The target is an N-acetyltransferase domain-containing protein.

Target sequence: MKIIIHKEEKKDYRIVEEITREAFWNLYIPGAMEHFIAHSIRKHPDYLPELSFVIELNGKIIGSIIYTKAKVVDSTGVEHPLISFGPVSILPEYHRQGFGRKLIEHSINEAKKLGYKAIIIGGFTYHYHPYGFVGSKKYNIAMPDGKFYTGIMVLPLYEGALDGISGTVHFSEAMYPDESVFAEYEATFPEKEKKVLPCQAEFETAVSELDTNSYE

Starting minibinder sequence: MFLRFRYDELSDEELEELFEEFKEHQKELIEIYEKEGDPPVEKLYLTEEEKRERFLIVMNMLPLFPFGEERN

Structure prediction before any mutation:
């Protein structure tokens, strides 16, 4: 069994989008749009190719992680650069075998080597706590509506990385691509059945949960 | 599909159409739980105002939940 993680290249873009479509299909909504997000990120100046990796098993790409720029805007209007990742995808038949963990850990180590301050993401807490992510409320970093959501988490990459940094987090506009061309894009893939599944309710409740931790 | 990425550019009419689709999705989720005999998550039984609040949160947060690897 040979596992290789390397930076994605342009020739990998379509395969990554196919994998992302499979990984997210019917997960959070009937169908999926995360492959369109991945497609759009590469065209945006916030794309971070030095941190965007694929994982191969025996020469087959089975997963990917994509990074973009993010920032915290403090109360005086000063912007503090951070980074974020998403989508993160492993082909469903390779789930629960540690491949996602290897990919995420590799990307975190590379971000540390490159001197980035912190990674800020959305996600389920049980997925990301093992890597050291903590609710952004600990650092007084809210969403732009001023609220702290349990699903918004941050990982400082060195001691003191977030000293003096608080305010609101702003993810790249690349995460919110223009969906006017989504139907045309989606038509380039084989048809798949959209289904309403219970996991979609789990997602909706998780994203709505406000963080009430005191972080004392 | 009841979600849009650039929902702040939508007219009130377009936003209301998406909200109606969101409510149909919620109705289907409730029917699944009732059919299977398991008690549904109580957070699916929302007032109209609560559904609208959740709809707006979901629209904003969907792109930020990027993990398609494993879930419980």
């Amino acid at each position: 069994m040979k596992i290789i993680i390397h930076k994605e290249e342009k020739k990998d873009y379509r395969i990554v989008e196919e994998i992302t479509r499979e990984a997210f299909w019917n997960l959070y909504i009937p169908g999926a749009m995360e492959h369109f997000i991945a497609h759009s990120i590469r065209k945006h100046p916030d794309y971070l190719p030095e941190l965007s990796f694929v994982i191969e098993l025996n020469g087959k790409i089975i997963g990917s992680i994509i990074y973009t720029k993010a920032k915290v805007v403090d109360s005086t209007g000063v912007e503090h650069p951070l980074i974020s990742f998403g989508p993160v995808s492993i082909l469903p038949e390779y789930h629960r075998q540690g491949f996602g963990r290897k990919l995420i850990e590799h990307s975190i180590n590379e971000a540390k080597k490159l001197g980035y301050k912190a990674i800020i993401i959305g996600g389920f807490t049980y997925h990301y706590h093992p890597y050291g992510f903590v609710g952004s409320k600990k650092y007084n970093i809210a969403m732009p509506d001023g609220k702290f959501y349990t699903g918004i988490m941050v990982l400082p990459l060195y001691e003191g990385a977030l000293d003096g940094i608080s305010g609101t987090v702003h993810f790249s506009e690349a995460m919110y691509p223009d969906e006017s061309v989504f139907a045309e894009y989606e038509a380039t893939f084989p048809e798949k059945e959209k289904k309403v599944l219970p996991c979609q309710a789990e997602f909706e409740t998780a994203v709505s949960e406000l963080d009430t931790n005191s972080y004392e | 599909m009841f979600l849009r990425f650039r929902y702040d550019e939508l007219s009130d009419e377009e936003l209301e159409e998406l909200f109606e689709e969101f409510k149909e999705h919620q109705k289907e989720l409730i029917e699944i739980y009732e059919k299977e005999g398991d008690p549904p998550v109580e957070k699916l039984y929302l007032t109209e105002e609560e559904k609208r609040e959740r709809f707006l949160i979901v629209m904003n947060m969907l792109p930020l939940f990027p993990f398609g690897e494993e879930r419980n």

Nothing here was measured experimentally; the structures and binding effects are all computational predictions.

The first candidate was M1->W + V58->Y + R71->Q. Binder M1 only grazed the target, V58 rested on target E204, and R71 contacted target L27 and R96 and formed a salt bridge with E202. It ranked lower than the start, which remained the baseline. Y58 reached target Y28, F203 and V207, but W1 found no lasting partner and Q71 gave up the salt bridge. Losses in the tail may have outweighed the added packing.

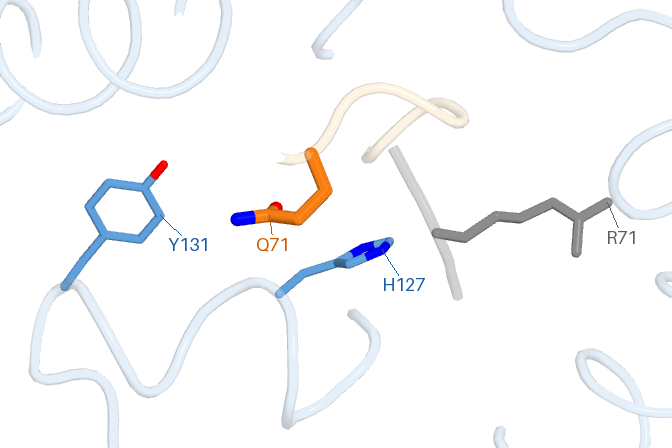
R71->Q near target H127 and Y131, with the old side chain gray, the new one orange and target residues blue. These views use one predicted model apiece and draw its polar contacts as dashes; the text follows the consensus of the predictions, so the two can differ.

Next came R54->N + P63->V + F67->W. In binder helix 3, R54 made only light contact and P63 lay against target M175 and Y176, while F67, in the following loop, nestled among target V88, I104, H127 and Y128. The candidate scored far below the baseline. No reliable pose emerged, so contacts cannot explain this, although tryptophan may be too large for the F67 pocket.

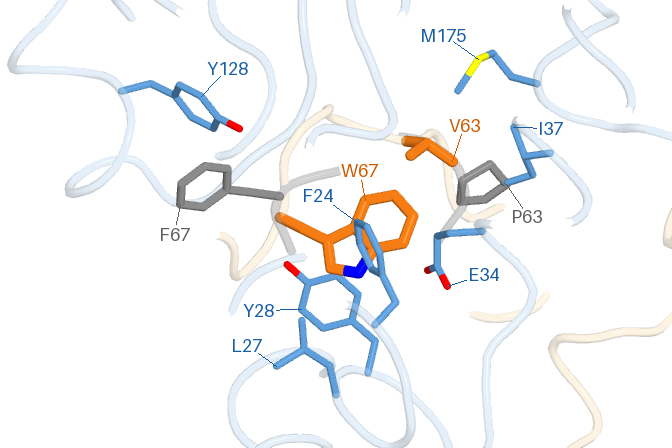
F67->W and P63->V, with target residues including Y28, Y128 and M175.

N72->S changed the binder's C-terminal residue, which brushed target R96 and Y126. The ranking hardly moved, and the baseline stayed. Serine settled against target Y126, apparently too peripheral a contact to matter.

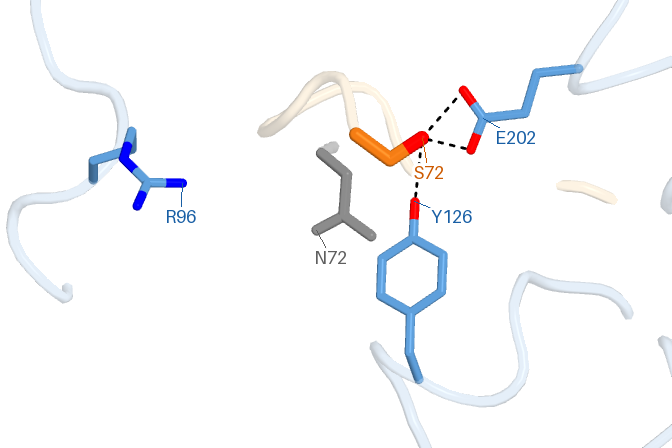
N72->S beside target R96, Y126 and E202.

L3->R put a charge in the binder's N-terminal loop, where leucine had no stable contact with the target. It scored level with the baseline and was not kept. Arginine found no partner either, which probably explains the indifference.

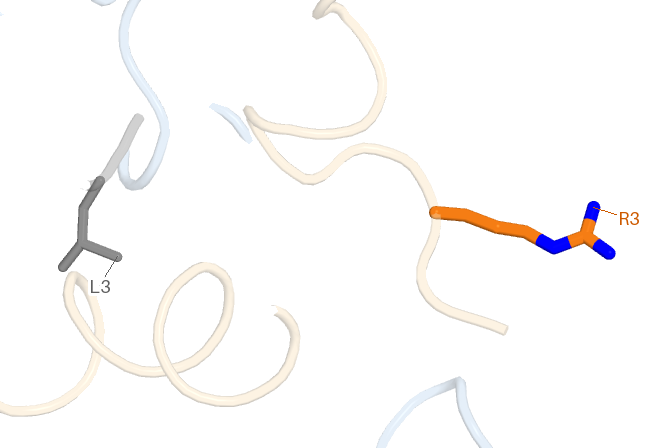
L3->R, with no target residue close enough to draw.

P66->N replaced a binder loop proline that lay on target F85, G86 and P87 and shared a backbone hydrogen bond with V88. This candidate ranked higher and became the baseline. Asparagine kept the V88 bond and added hydrogen bonds to target Y128 and the backbones of F85 and G122. Unlike proline, it offers both a backbone NH and a polar side chain, which likely let it satisfy polar groups lining this site.

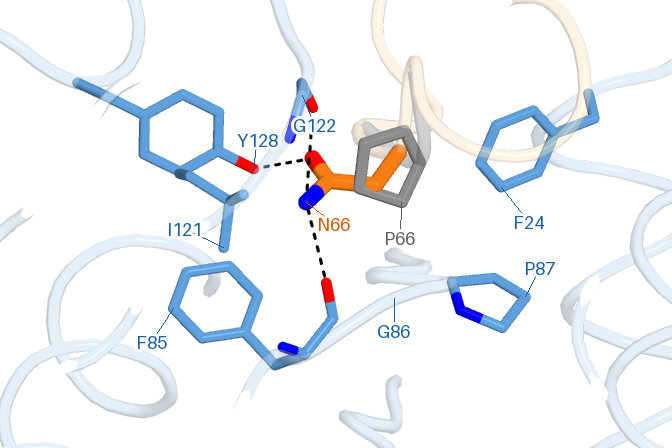
P66->N among target F85, G86, P87, G122 and Y128.

R6->L + F65->W + F67->D was then tried on that background. Binder R6 bonded to the backbone of target Y176, F65 sat among target Y28, F124, F203 and V207, and F67 filled its pocket by target V88 and Y128. The set was computed to be strongly unfavorable. The binder could not be placed with confidence, leaving no contacts to interpret. Burying an aspartate and crowding the neighboring aromatic site are both plausible causes.

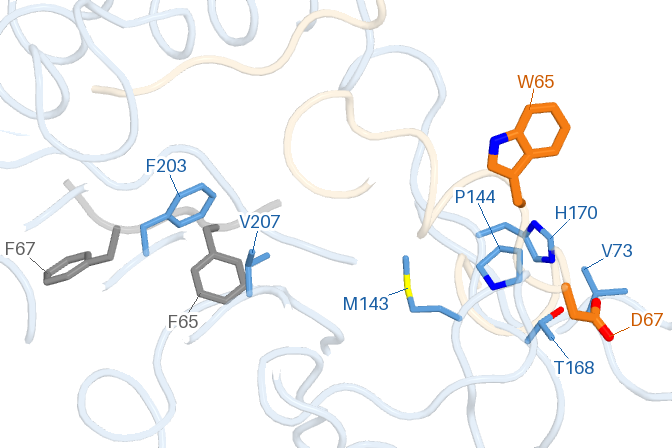
F65->W and F67->D, with target residues including M143, F203 and V207.

M1->S shortened the binder's first residue, which in this baseline leaned on target P30. The ranking was essentially unchanged, so methionine stayed. Serine made no lasting contact, suggesting that the P30 interaction contributed little.

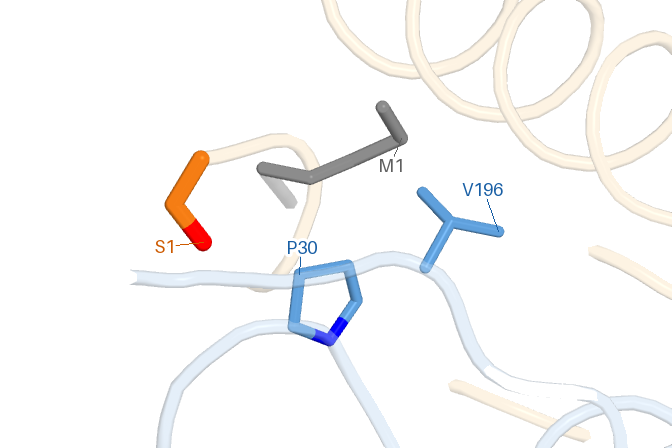
M1->S near target P30 and V196.

In F2->L + R4->K + H25->S, binder F2 had no regular partner, R4 touched target Y176, and H25 in helix 1 lay on target P30 and V196 while hydrogen bonding to Q200 and E204. The candidate scored below the baseline. S25 lost both bonds and scarcely reached V196, K4 disengaged, and L2 only skimmed the target. Shortening residue 25 is a reasonable suspect, though it was not tested alone.

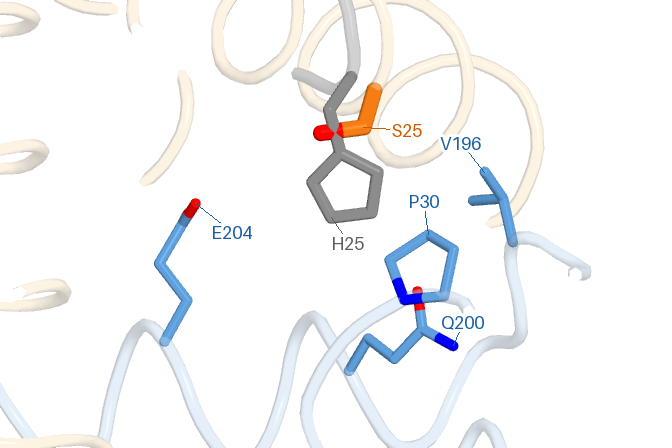
H25->S facing target P30, V196, Q200 and E204.

P40->R + I57->E + N60->K introduced charges into binder helices 2 and 3. P40 had no steady contact, I57 lay against target Y149, V207 and S208, and N60 bonded through its backbone to target Y176. The combination was computed to be favorable and became the baseline. R40 formed a salt bridge with target E202, E57 hydrogen bonded to target S208, and K60 lay along target M143 and paired with D145. Complementing these acidic residues probably helped, but the credit cannot be divided.

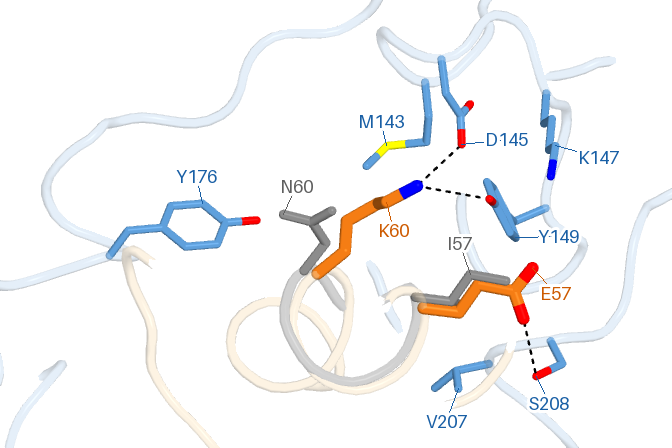
I57->E and N60->K with target M143, D145, Y149 and S208.

L62->R altered a residue of binder helix 3 that was tucked against target Y28, I29 and F203. It ranked lower than the baseline. Arginine retained only the F203 contact, and its charged tip was presumably a poor match for this largely hydrophobic patch.

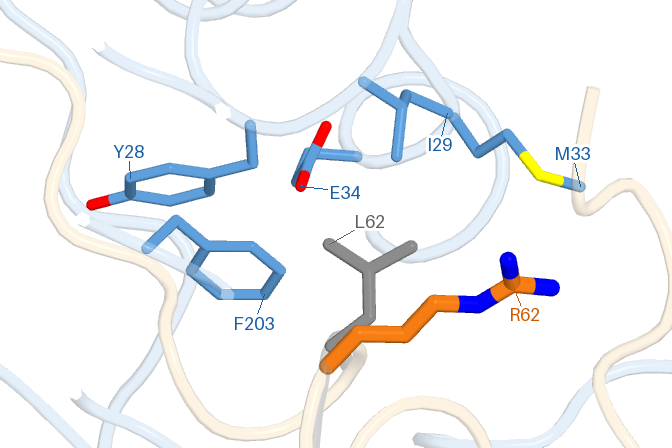
L62->R near target Y28, I29, E34 and F203.

The next candidate was L64->K + F65->I + N72->A. Binder L64 touched target F171, F65 occupied the pocket by target F124 and F203, and N72 rested on target R96. It scored far below the baseline. K64 gained contacts, including a hydrogen bond to target Y176, but I65 no longer reached target Y28, F124, G151 or A206, and A72 nearly let go of R96. An underfilled pocket at 65 seems likely, though a lysine among hydrophobic neighbors could also have been costly.

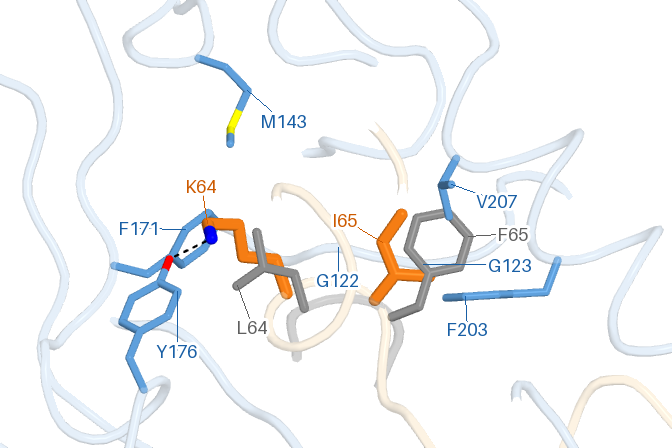
F65->I and L64->K with target G122, F171, Y176, F203 and V207.

Y33->L removed a tyrosine in binder helix 1 that touched target P198 and A201 and bonded to the P198 backbone. The result ranked alongside the baseline and was not carried forward. Leucine kept only the packing against P198, so the tyrosine's hydrogen bond appeared dispensable, or was offset by small gains nearby.

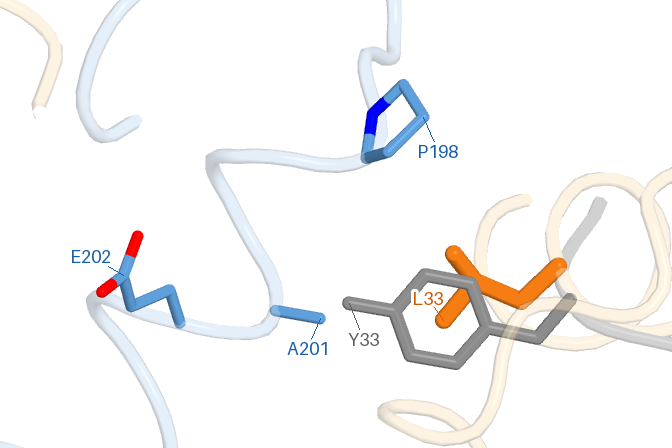
Y33->L beside target P198, A201 and E202.

R6->E + L29->E + K60->H spanned several parts of the binder. R6 contacted target Y176 and D178, L29 in helix 1 covered target V196, Q200 and A201, and K60 paired with target D145. This set was computed to be strongly unfavorable. The pose shifted, E6 almost lost contact, E29 sat close to the like-charged target E204, and H60 lacked the salt bridge. Each mutation made the binder more negative near a target acid, which suggests an electrostatic penalty.

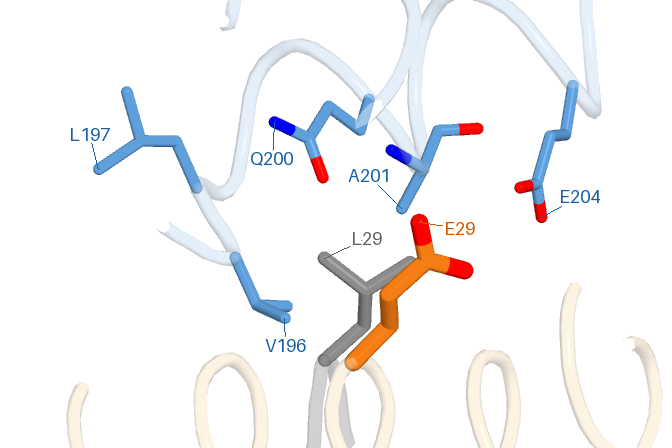
L29->E near target V196, Q200, A201 and E204.

With M1->S + E9->L + N66->H, binder M1 and E9 had little or no contact to begin with, whereas N66 hydrogen bonded to target F85, V88, G122 and Y128. The candidate ranked lower. Histidine lay against target G86, P87 and M175 but kept only the backbone bond to V88. Since M1->S had been neutral alone and L9 stayed off the target, the lost bonds are the likeliest explanation.

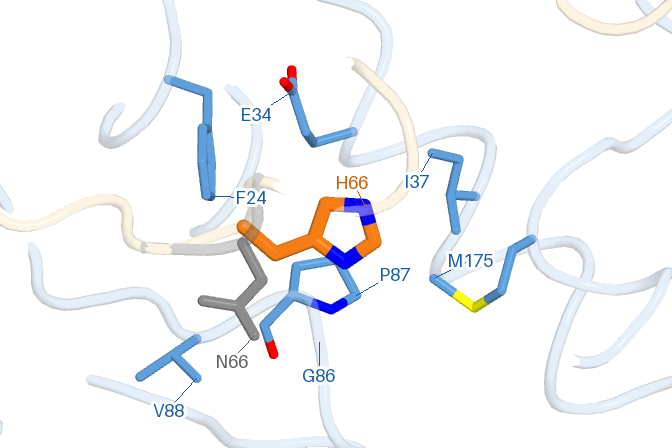
N66->H among target G86, P87, V88 and M175.

F5->I + E28->W + L44->W followed. Binder F5 sat on target M33, I37, Y176, P177 and E179, while E28 and L44, in helices 1 and 2, touched target V196 and A201 respectively. It ranked far lower than the baseline. The new residues kept most of those partners, though binder Q26 and Y33 lost their hydrogen bonds to target E204 and P198. The bulky tryptophans may have disturbed the helices, but the contacts do not account well for so large a drop.

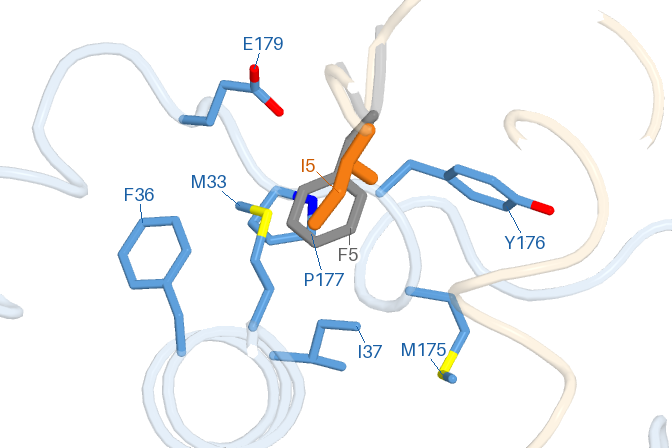
F5->I against target M33, I37, Y176 and P177.

F5->M + N66->H + F67->V changed the binder's phenylalanine on target M33 and I37, its asparagine bonded to target F85, G122 and Y128, and its phenylalanine by target V88 and I104. The combination scored below the baseline. M5 preserved the old contacts, but H66 again lost asparagine's side-chain bonds, and V67 reached target H127 and Y128 while falling short of V88 and I104. The changes at 66 and 67 therefore look more responsible than the one at 5.

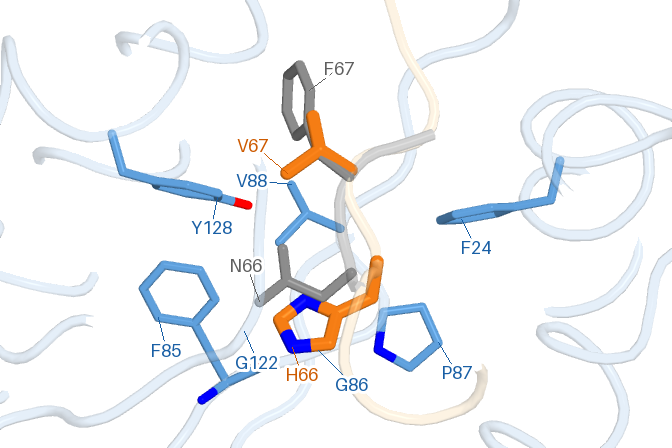
N66->H and F67->V with target F85, V88, G122 and Y128.

Another candidate combined H25->Y + E57->I + N66->S. Binder H25 bonded to target Q200 and E204, E57 to target S208, and N66 to the site around target G122. It scored about even with the baseline, which was retained. Y25 kept the Q200 bond, I57 regained packing on target V207, and S66 still bonded to target V88, G122 and Y128. Serine thus seemed a workable substitute and glutamate at 57 looked optional, although opposing effects could have canceled.

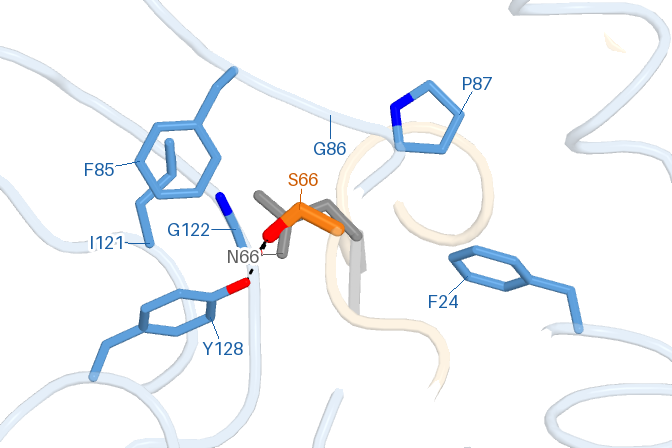
N66->S among target F85, G86, G122 and Y128.

L62->Y replaced the binder leucine lying against target Y28, I29 and F203. It scored above the baseline and was adopted. Tyrosine kept those partners, extended to target M33 and E34, and hydrogen bonded to the M33 backbone and the E34 side chain. Its ring probably preserved the hydrophobic packing that arginine had lost, while placing a hydroxyl at the polar edge of the patch.

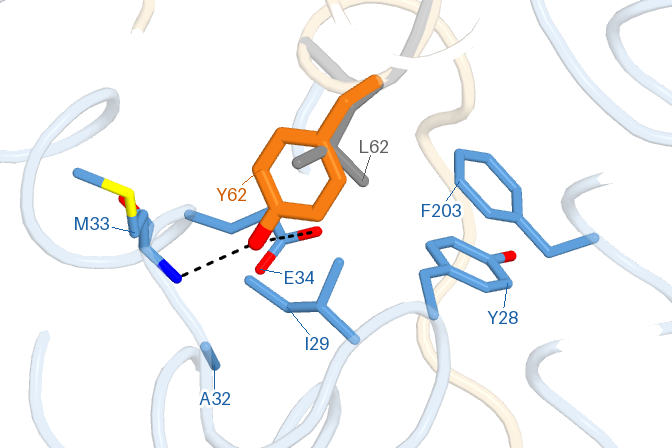
L62->Y with target Y28, I29, M33, E34 and F203.

That candidate was the best overall, carrying P40->R + I57->E + N60->K + L62->Y + P66->N. It ranked far higher than the start and had a confidently predicted interface.

Its sequence: MFLRFRYDELSDEELEELFEEFKEHQKELIEIYEKEGDPRVEKLYLTEEEKRERFLEVMKMYPLFNFGEERN

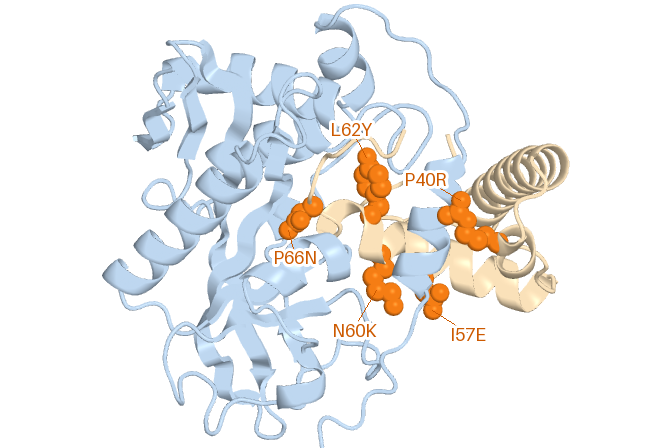
The whole final complex, with the target pale blue, the binder pale orange and side chains that differ from the start as orange spheres.

For this target, the predictions favored an interface centered on the end of binder helix 3 and the loop after it. The clearest preferences, each isolated by a single mutation, were tyrosine at 62, combining packing with hydrogen bonds, and asparagine at 66, bonding to target F85, G122 and Y128. Serine appeared tolerable at 66, while proline and histidine fared less well. Phenylalanine was favored in the pockets at 65 and 67, though its replacements were only tested alongside other mutations.

Around that core, the better-ranked binders had hydrophobic residues at 5 and 29, a ring capable of hydrogen bonding at 25, and positive side chains at 6, 40 and 60 near target D178, E202 and D145. Binder positions 1, 3, 33 and 72 tolerated the single mutations tried. The predictions argued against arginine at 62, resizing or charging the pocket phenylalanines, adding negative charge beside the target's acids and, less certainly, tryptophans at 28 and 44.